Mutating a nanobody against a DUF309 protein

The target is a DUF309 domain-containing protein from a marine metagenome, and this sequence may be just one domain of it: MWSEYYLVDRRFIQGLIQLSVSFVHMENGNIKGAKSLLNKSIEKFVEFKGVHRGIDVNNLLDQINRVSDAYENLISGDSFDWKIIPRI

The starting binder is a nanobody, numbered sequentially along its chain: QVQLQESGGGLVQTGGSLRLSCKASGRTSDVFNYAWSRQAPGKQREFVASILVIGNVPYYSGSVKGRFTVSRDNAKETVYLQMNDLKPEDSAVYYCAALVVPRVSGKYVLEYYWGRGTQVTVSS

Folding the sequences together gives this model.
């Protein structure tokens, strides 16, 4: 029982890490790596309905999908529009 | 808004150690994950380590696993990167980042913040 919770929660945490690393790759201009990790994060988050660890996963997915669209619409040589994701 | 300020960089010899700090300020209660990345001259910025706020769960790139340790002091709103057994290949500007995710009863946006970085130079 506790091991099932642990495994499910571990997958959610993996999704968050993958999301973070996707942004690192995109900042670095590794568009292919950024897309791959973003998709892997989506695969994790779709397993969760509603709220997990106080996070509104449906809202998170909506925002990640907008990022995914922006990744897919990049033309070779264009810089990513970080207005979709606030940064310093 | 979240502001991040890195410190603790400097010059060190091969085999030496440094401890980097990342001081977070602003709406830090909304941060879910902190990450370290680094960028050497002429190279792409690469992931180094991250720490998930809930449970302080660390994660490392293969190139630094076993040599670097990420940790967090919640009371000080500070994330640390302890770097041991440093190599010339570790020379880079090290950046701290913070991820904010939508919450049921709070922040409803996905946000990602970077600091200005701190220079680490490892001499042979």

The site is largely helical. The target's I13, L16, I17, V21, F23 and V24 form a hydrophobic face, with polar E27 and N28 at one end and I55, Q63 and I88 nearby. All structures and binding effects here come from prediction, not measurement. Mutated positions always belong to the binder.

1. The first candidate changes F to Y at position 32 (CDR1) and Y to R at position 112 (CDR3). F32 rests on the target's L16 and I55, and Y112 on its F23. The model says the pair weakens the interface. No reliable pose emerges; added polarity against hydrophobic partners may be responsible.

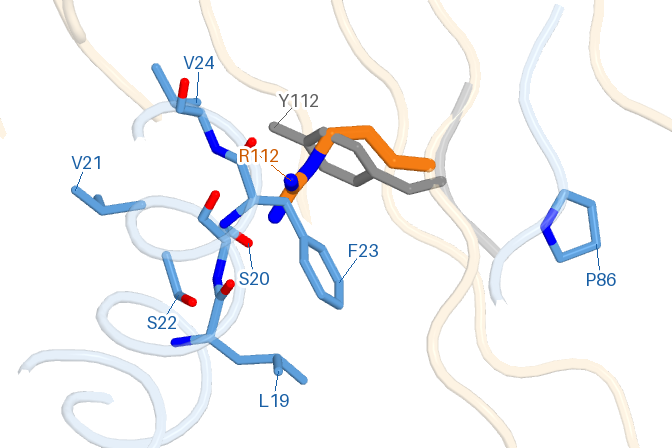
Y to R at position 112 near target F23 and V24, with the old side chain gray, the new one orange and target residues blue. Only one of the repeated predictions is pictured each time, with dashes for its possible hydrogen bonds; the text follows the consensus of the predictions, so the two can differ.

2. Next come I to D at position 54 (CDR2), which lies against target R53, and V to Q at position 109 (CDR3), which grazes target Q63. With the current lead as baseline, predicted affinity stays about level, so neither is kept. D54 forms a salt bridge with R53, perhaps replacing lost packing, while Q109 only brushes the target around W82.

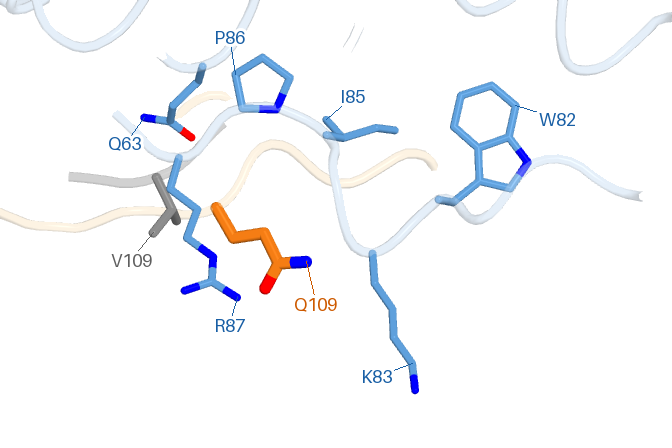
V to Q at position 109, with target Q63, W82 and R87.

3. This candidate has S to L at position 50, L to I at position 52 and E to N at position 111. S50 has no steady partner, L52 contacts target I13 and L16, and E111 skims target P86. Per the model, binding moves downward. The pose is uncertain, though crowding by the larger L50 or poorer fit of I52 is plausible.

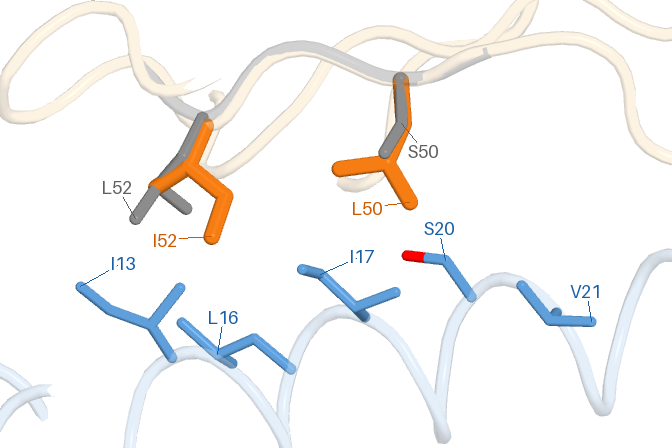
S to L at position 50 and L to I at position 52, near target I13, L16 and S20.

4. F to I at position 32 and Y to L at position 112 replace the rings lying on target L16, I55 and F23. The model says this weakens the interface. No dependable pose results. Both replacements are hydrophobic, so size or shape probably matters too.

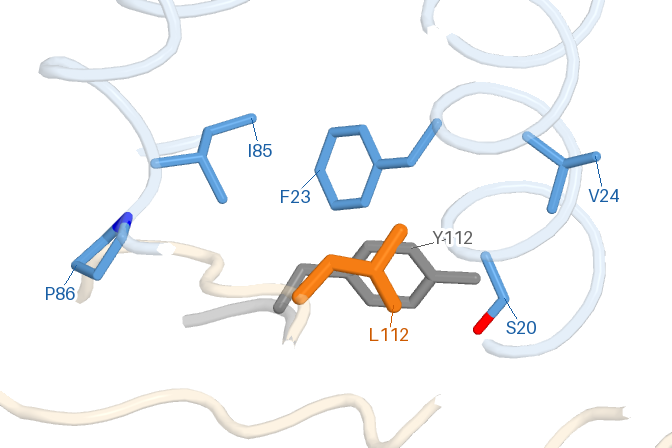
Y to L at position 112, beside target F23 and V24.

5. Three CDR3 mutations follow: K to S at position 107, V to R at position 109 and Y to I at position 112. K107 has no steady contact, V109 grazes target Q63, and Y112 leans on target F23. Against the current lead, predicted affinity rises, and all three carry forward. I112 reaches target F23, E27 and W82, while the other two contribute little contact. A better fit at 112 is likely, though not isolated.

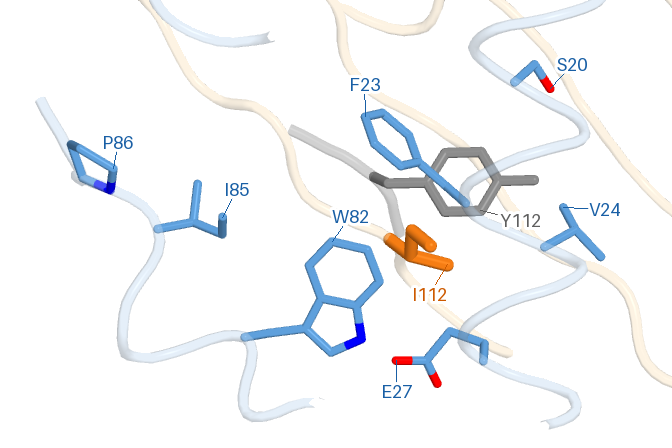
Y to I at position 112, with target F23, E27 and W82.

6. Here L to I at position 99 (CDR3) accompanies E to S at position 111. L99 covers target S20, F23 and V24, and E111 brushes target R87. Per the model, binding moves upward, making this the current lead. I99 retains only V24 and S111 has no steady partner. Binder Y108 gains target R87, but other contacts disappear, so contacts do not explain the improvement.

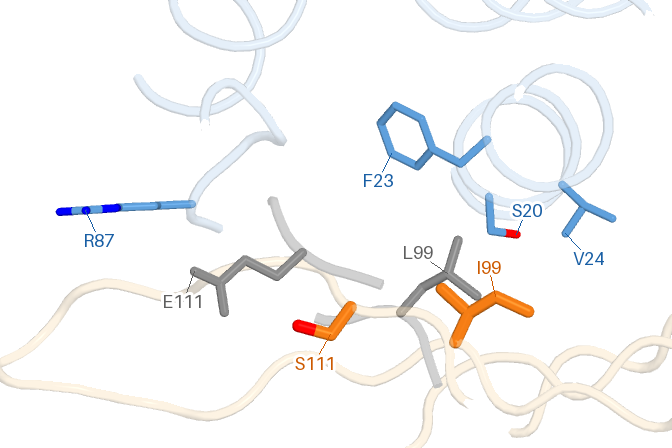
L to I at position 99 and E to S at position 111, with target F23, V24 and R87.

7. This candidate pairs S to Q at position 50, which skims target V21, with I to L at position 112, which sits against target F23, V24 and E27. The model says the interface weakens greatly. It finds no convincing pose; Q50 may be too bulky, or L112 the wrong shape.

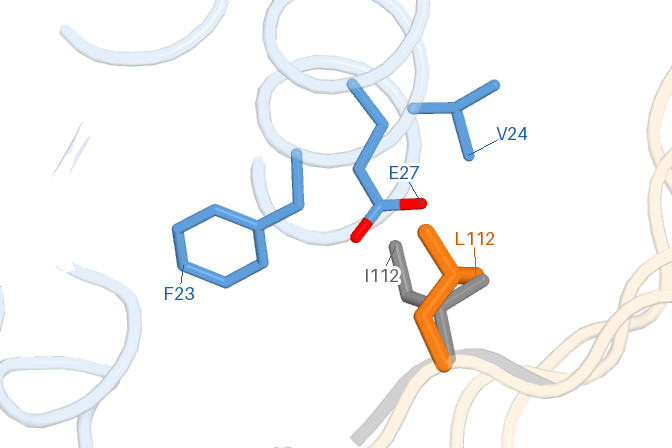
I to L at position 112, near target F23, V24 and E27.

8. N to A at position 33 replaces a hydrogen-bond partner of target S20, and V to I at position 101 alters a contact with target I88. Relative to the current lead, computed affinity rises, and both are kept. A33 only grazes S20, and I101 target L19 and L60. Binder F47 and W114 regain target V24 and E27 as other contacts fade, suggesting that the binder settles differently.

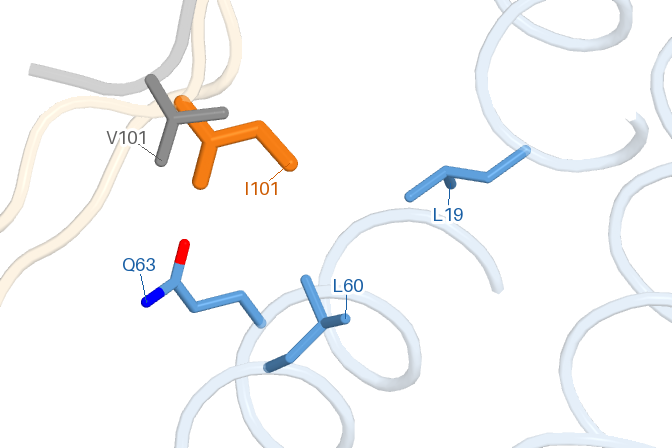
V to I at position 101, with target L19, L60 and Q63.

9. The mutations are I to L at position 99, Y to H at position 108 and I to L at position 112. I99 contacts target F23, Y108 brushes target Q63, and I112 covers target F23, V24 and E27. Per the model, binding moves downward. L99 shifts to S20 and L112 loses V24. CDR3 gains backbone hydrogen bonds, including from H108, but binder R45 loses its bonds to target E27 and N28, and the losses apparently dominate.

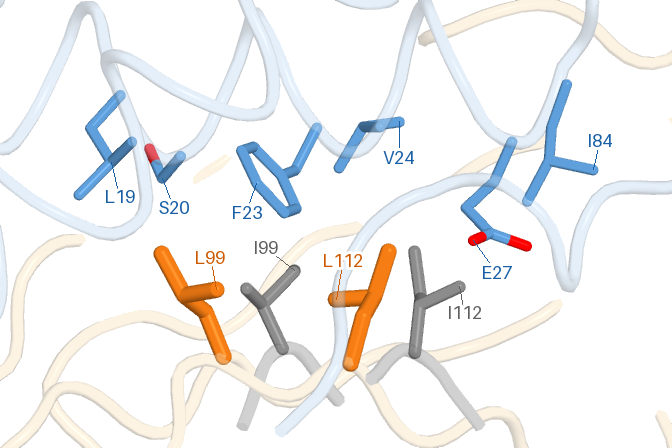
I to L at positions 99 and 112, near target S20, F23 and E27.

10. Next are I to L at position 54, S to I at position 111 and I to K at position 112. I54 touches target I13 and R53, S111 is free, and I112 covers target F23, V24 and E27. The model says the interface weakens sharply. The pose shifts, and neither L54 nor I111 finds a steady partner. K112 forms a salt bridge with E27, which seemingly cannot repay the lost hydrophobic packing.

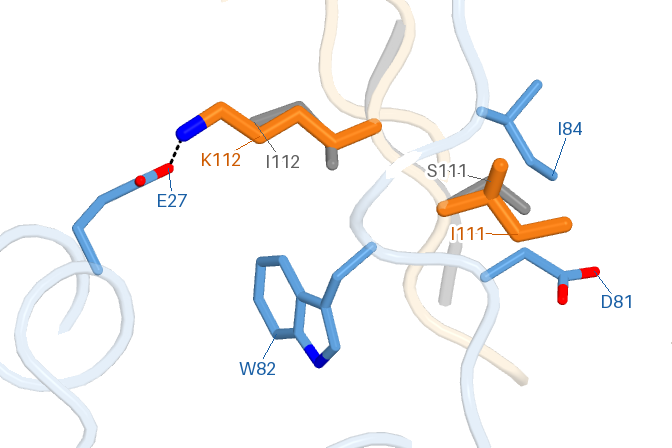
S to I at position 111 and I to K at position 112, with target E27 and W82.

11. R to P at position 103, which grazes target G54, joins I to R at position 112, again on target F23, V24 and E27. With the current lead as baseline, predicted affinity is roughly unchanged, and the lead stays. R112 has no steady contact and P103 only skims target R87 and I88. The contacts leave this tolerance unexplained, although proline might compensate by stiffening CDR3.

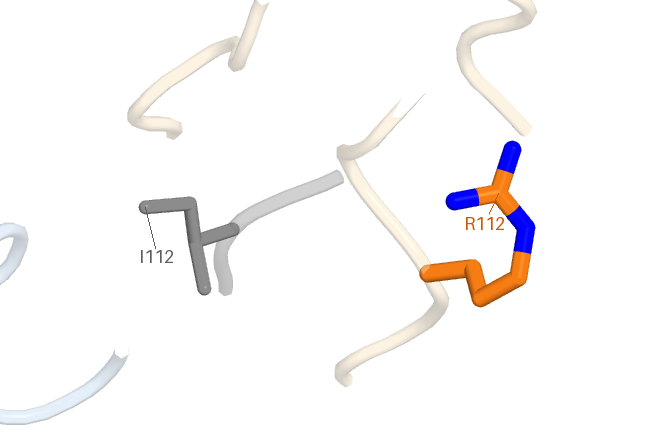
I to R at position 112, with no target residue close enough to draw.

12. This candidate makes P to G at position 102, which brushes target Q63, and S to G at position 105, which has no steady partner. Per the model, binding moves upward, and this becomes the current lead. Neither glycine holds the target, but binder G106 now hydrogen-bonds through its backbone to target N59, Y108 meets target I55, and I99 meets target S20. Added flexibility probably lets CDR3 settle closer.

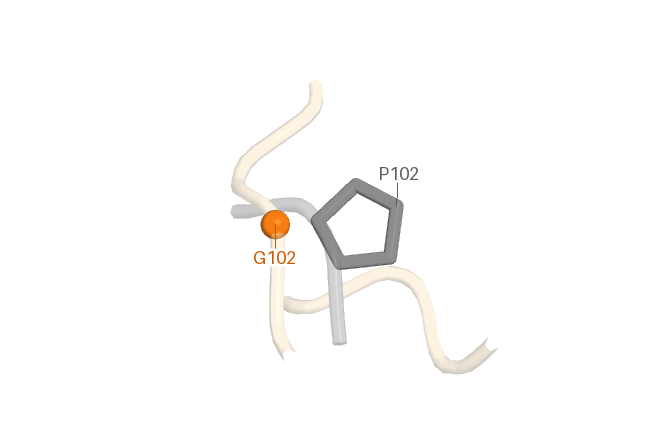
P to G at position 102, with no target residue near enough to show.

13. L to W at position 52 comes with Y to I at position 108. L52 lies on target L16 and I17; Y108 contacts target I55, D56, N59 and L60 and hydrogen-bonds to the D56 backbone. The model says the interface weakens severely. No trustworthy pose remains. Tryptophan may crowd the helix, and isoleucine lacks tyrosine's reach and hydroxyl.

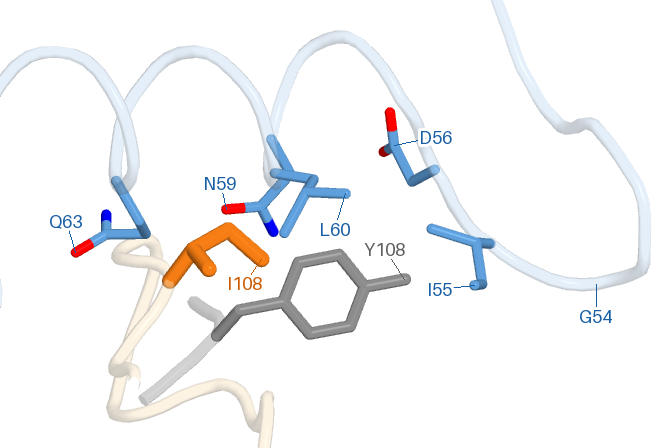
Y to I at position 108, among target I55, D56, N59 and L60.

14. The mutations are V to A at position 104, S to K at position 107 and I to E at position 112. V104 touches target R87, S107 skims target N59, Q63 and I88, and I112 covers target F23, V24, E27 and W82. Against the current lead, predicted affinity falls steeply. In a different pose, A104 loses contact and K107 meets target N73. E112 sits near target E27, where like charges probably repel.

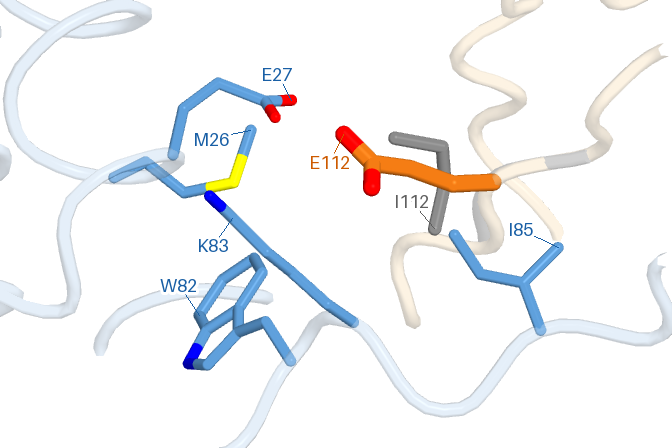
I to E at position 112, near target E27 and W82.

15. This candidate combines F to Y at position 32, Y to P at position 59 and S to I at position 111. F32 sits on target L16, L19 and S20, Y59 on I17 and V21, and S111 grazes F23. Per the model, binding moves far downward. The pose is unresolved. Proline removes a ring and may distort the strand, while Y32 may bury a hydroxyl.

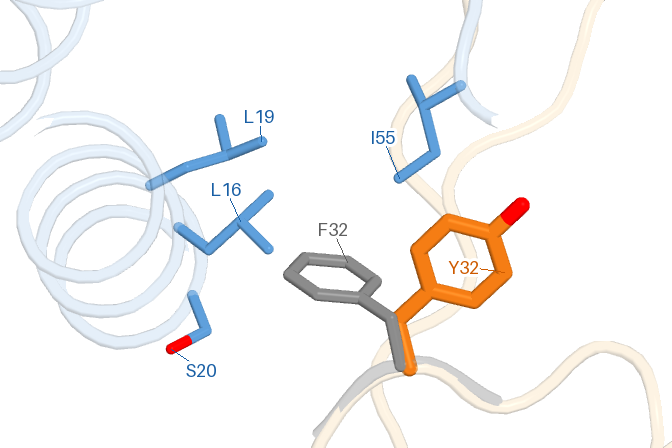
F to Y at position 32, with target L16, L19 and S20.

16. I to F at position 54, against target I13 and R53, accompanies V to Q at position 104, against target R87. The model says the interface weakens greatly. F54 keeps both partners, but Q104 loses R87, and binder I99 trades target F23 for V24. These modest changes hardly explain so large a drop.

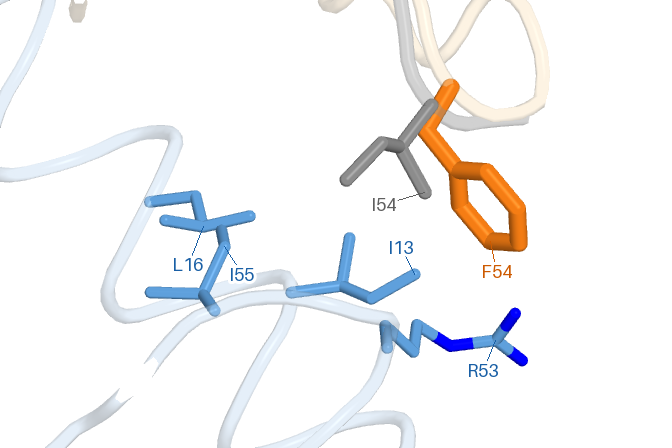
I to F at position 54, beside target I13 and R53.

17. I to L at position 99, on target S20 and F23, joins I to R at position 112, on target F23, V24, E27 and W82. With the current lead as baseline, computed affinity drops sharply. The pose changes, with L99 on F23 and M26. R112 forms a salt bridge with E27 but leaves F23 and V24. Since candidate 11 tolerates R112, its cost probably depends on the surrounding loop.

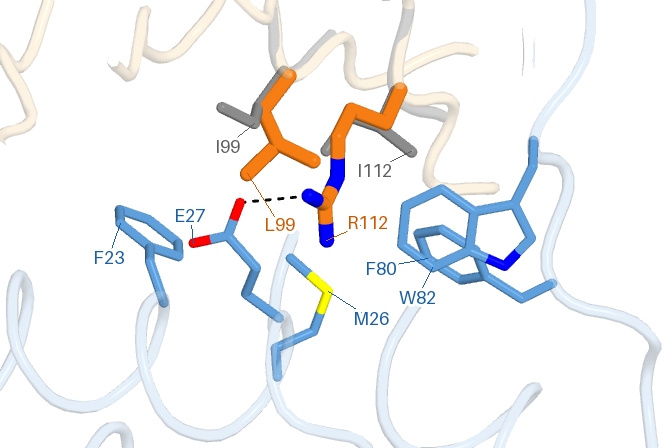
I to L at position 99 and I to R at position 112, with target F23, M26 and E27.

Candidate 12 is the best overall, with a confidently modelled interface and far better predicted binding than the start: QVQLQESGGGLVQTGGSLRLSCKASGRTSDVFAYAWSRQAPGKQREFVASILVIGNVPYYSGSVKGRFTVSRDNAKETVYLQMNDLKPEDSAVYYCAAIVIGRVGGSYRLSIYWGRGTQVTVSS

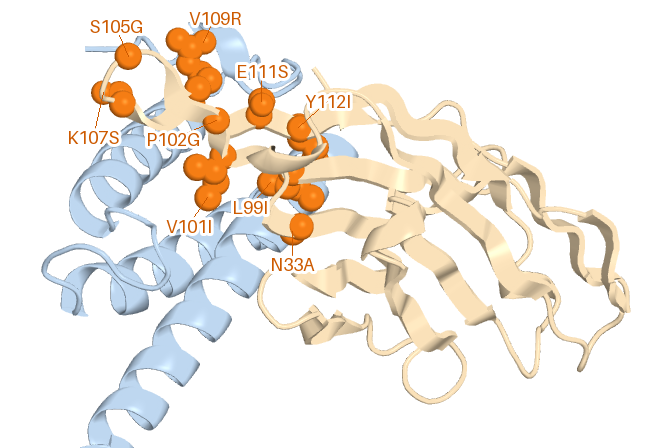
The final complex, target pale blue and binder pale orange, with side chains that differ from the start as orange spheres.

The predictions favor hydrophobic cover along the target's helical face: binder F32 on L16 and L19, L52 and Y59 around I17, I54 on I13 and R53, and F47 on V21 and V24. Around target F23 they favor aliphatic side chains, with isoleucine at 99 and 112 and leucine at 110. At the polar end, binder S37, Q44, R45 and W114 hydrogen-bond to target E27, N28 or G29. Glycines at 102 and 105 appear to help Y108 place its ring and hydroxyl by target I55 to L60.

The predictions disfavor candidates that replace F32, L52 or Y108, enlarge S50, or put leucine at 112. Charge at 112 brings no predicted gain, even when it pairs with target E27. Because every candidate carries several mutations, these preferences remain inferences.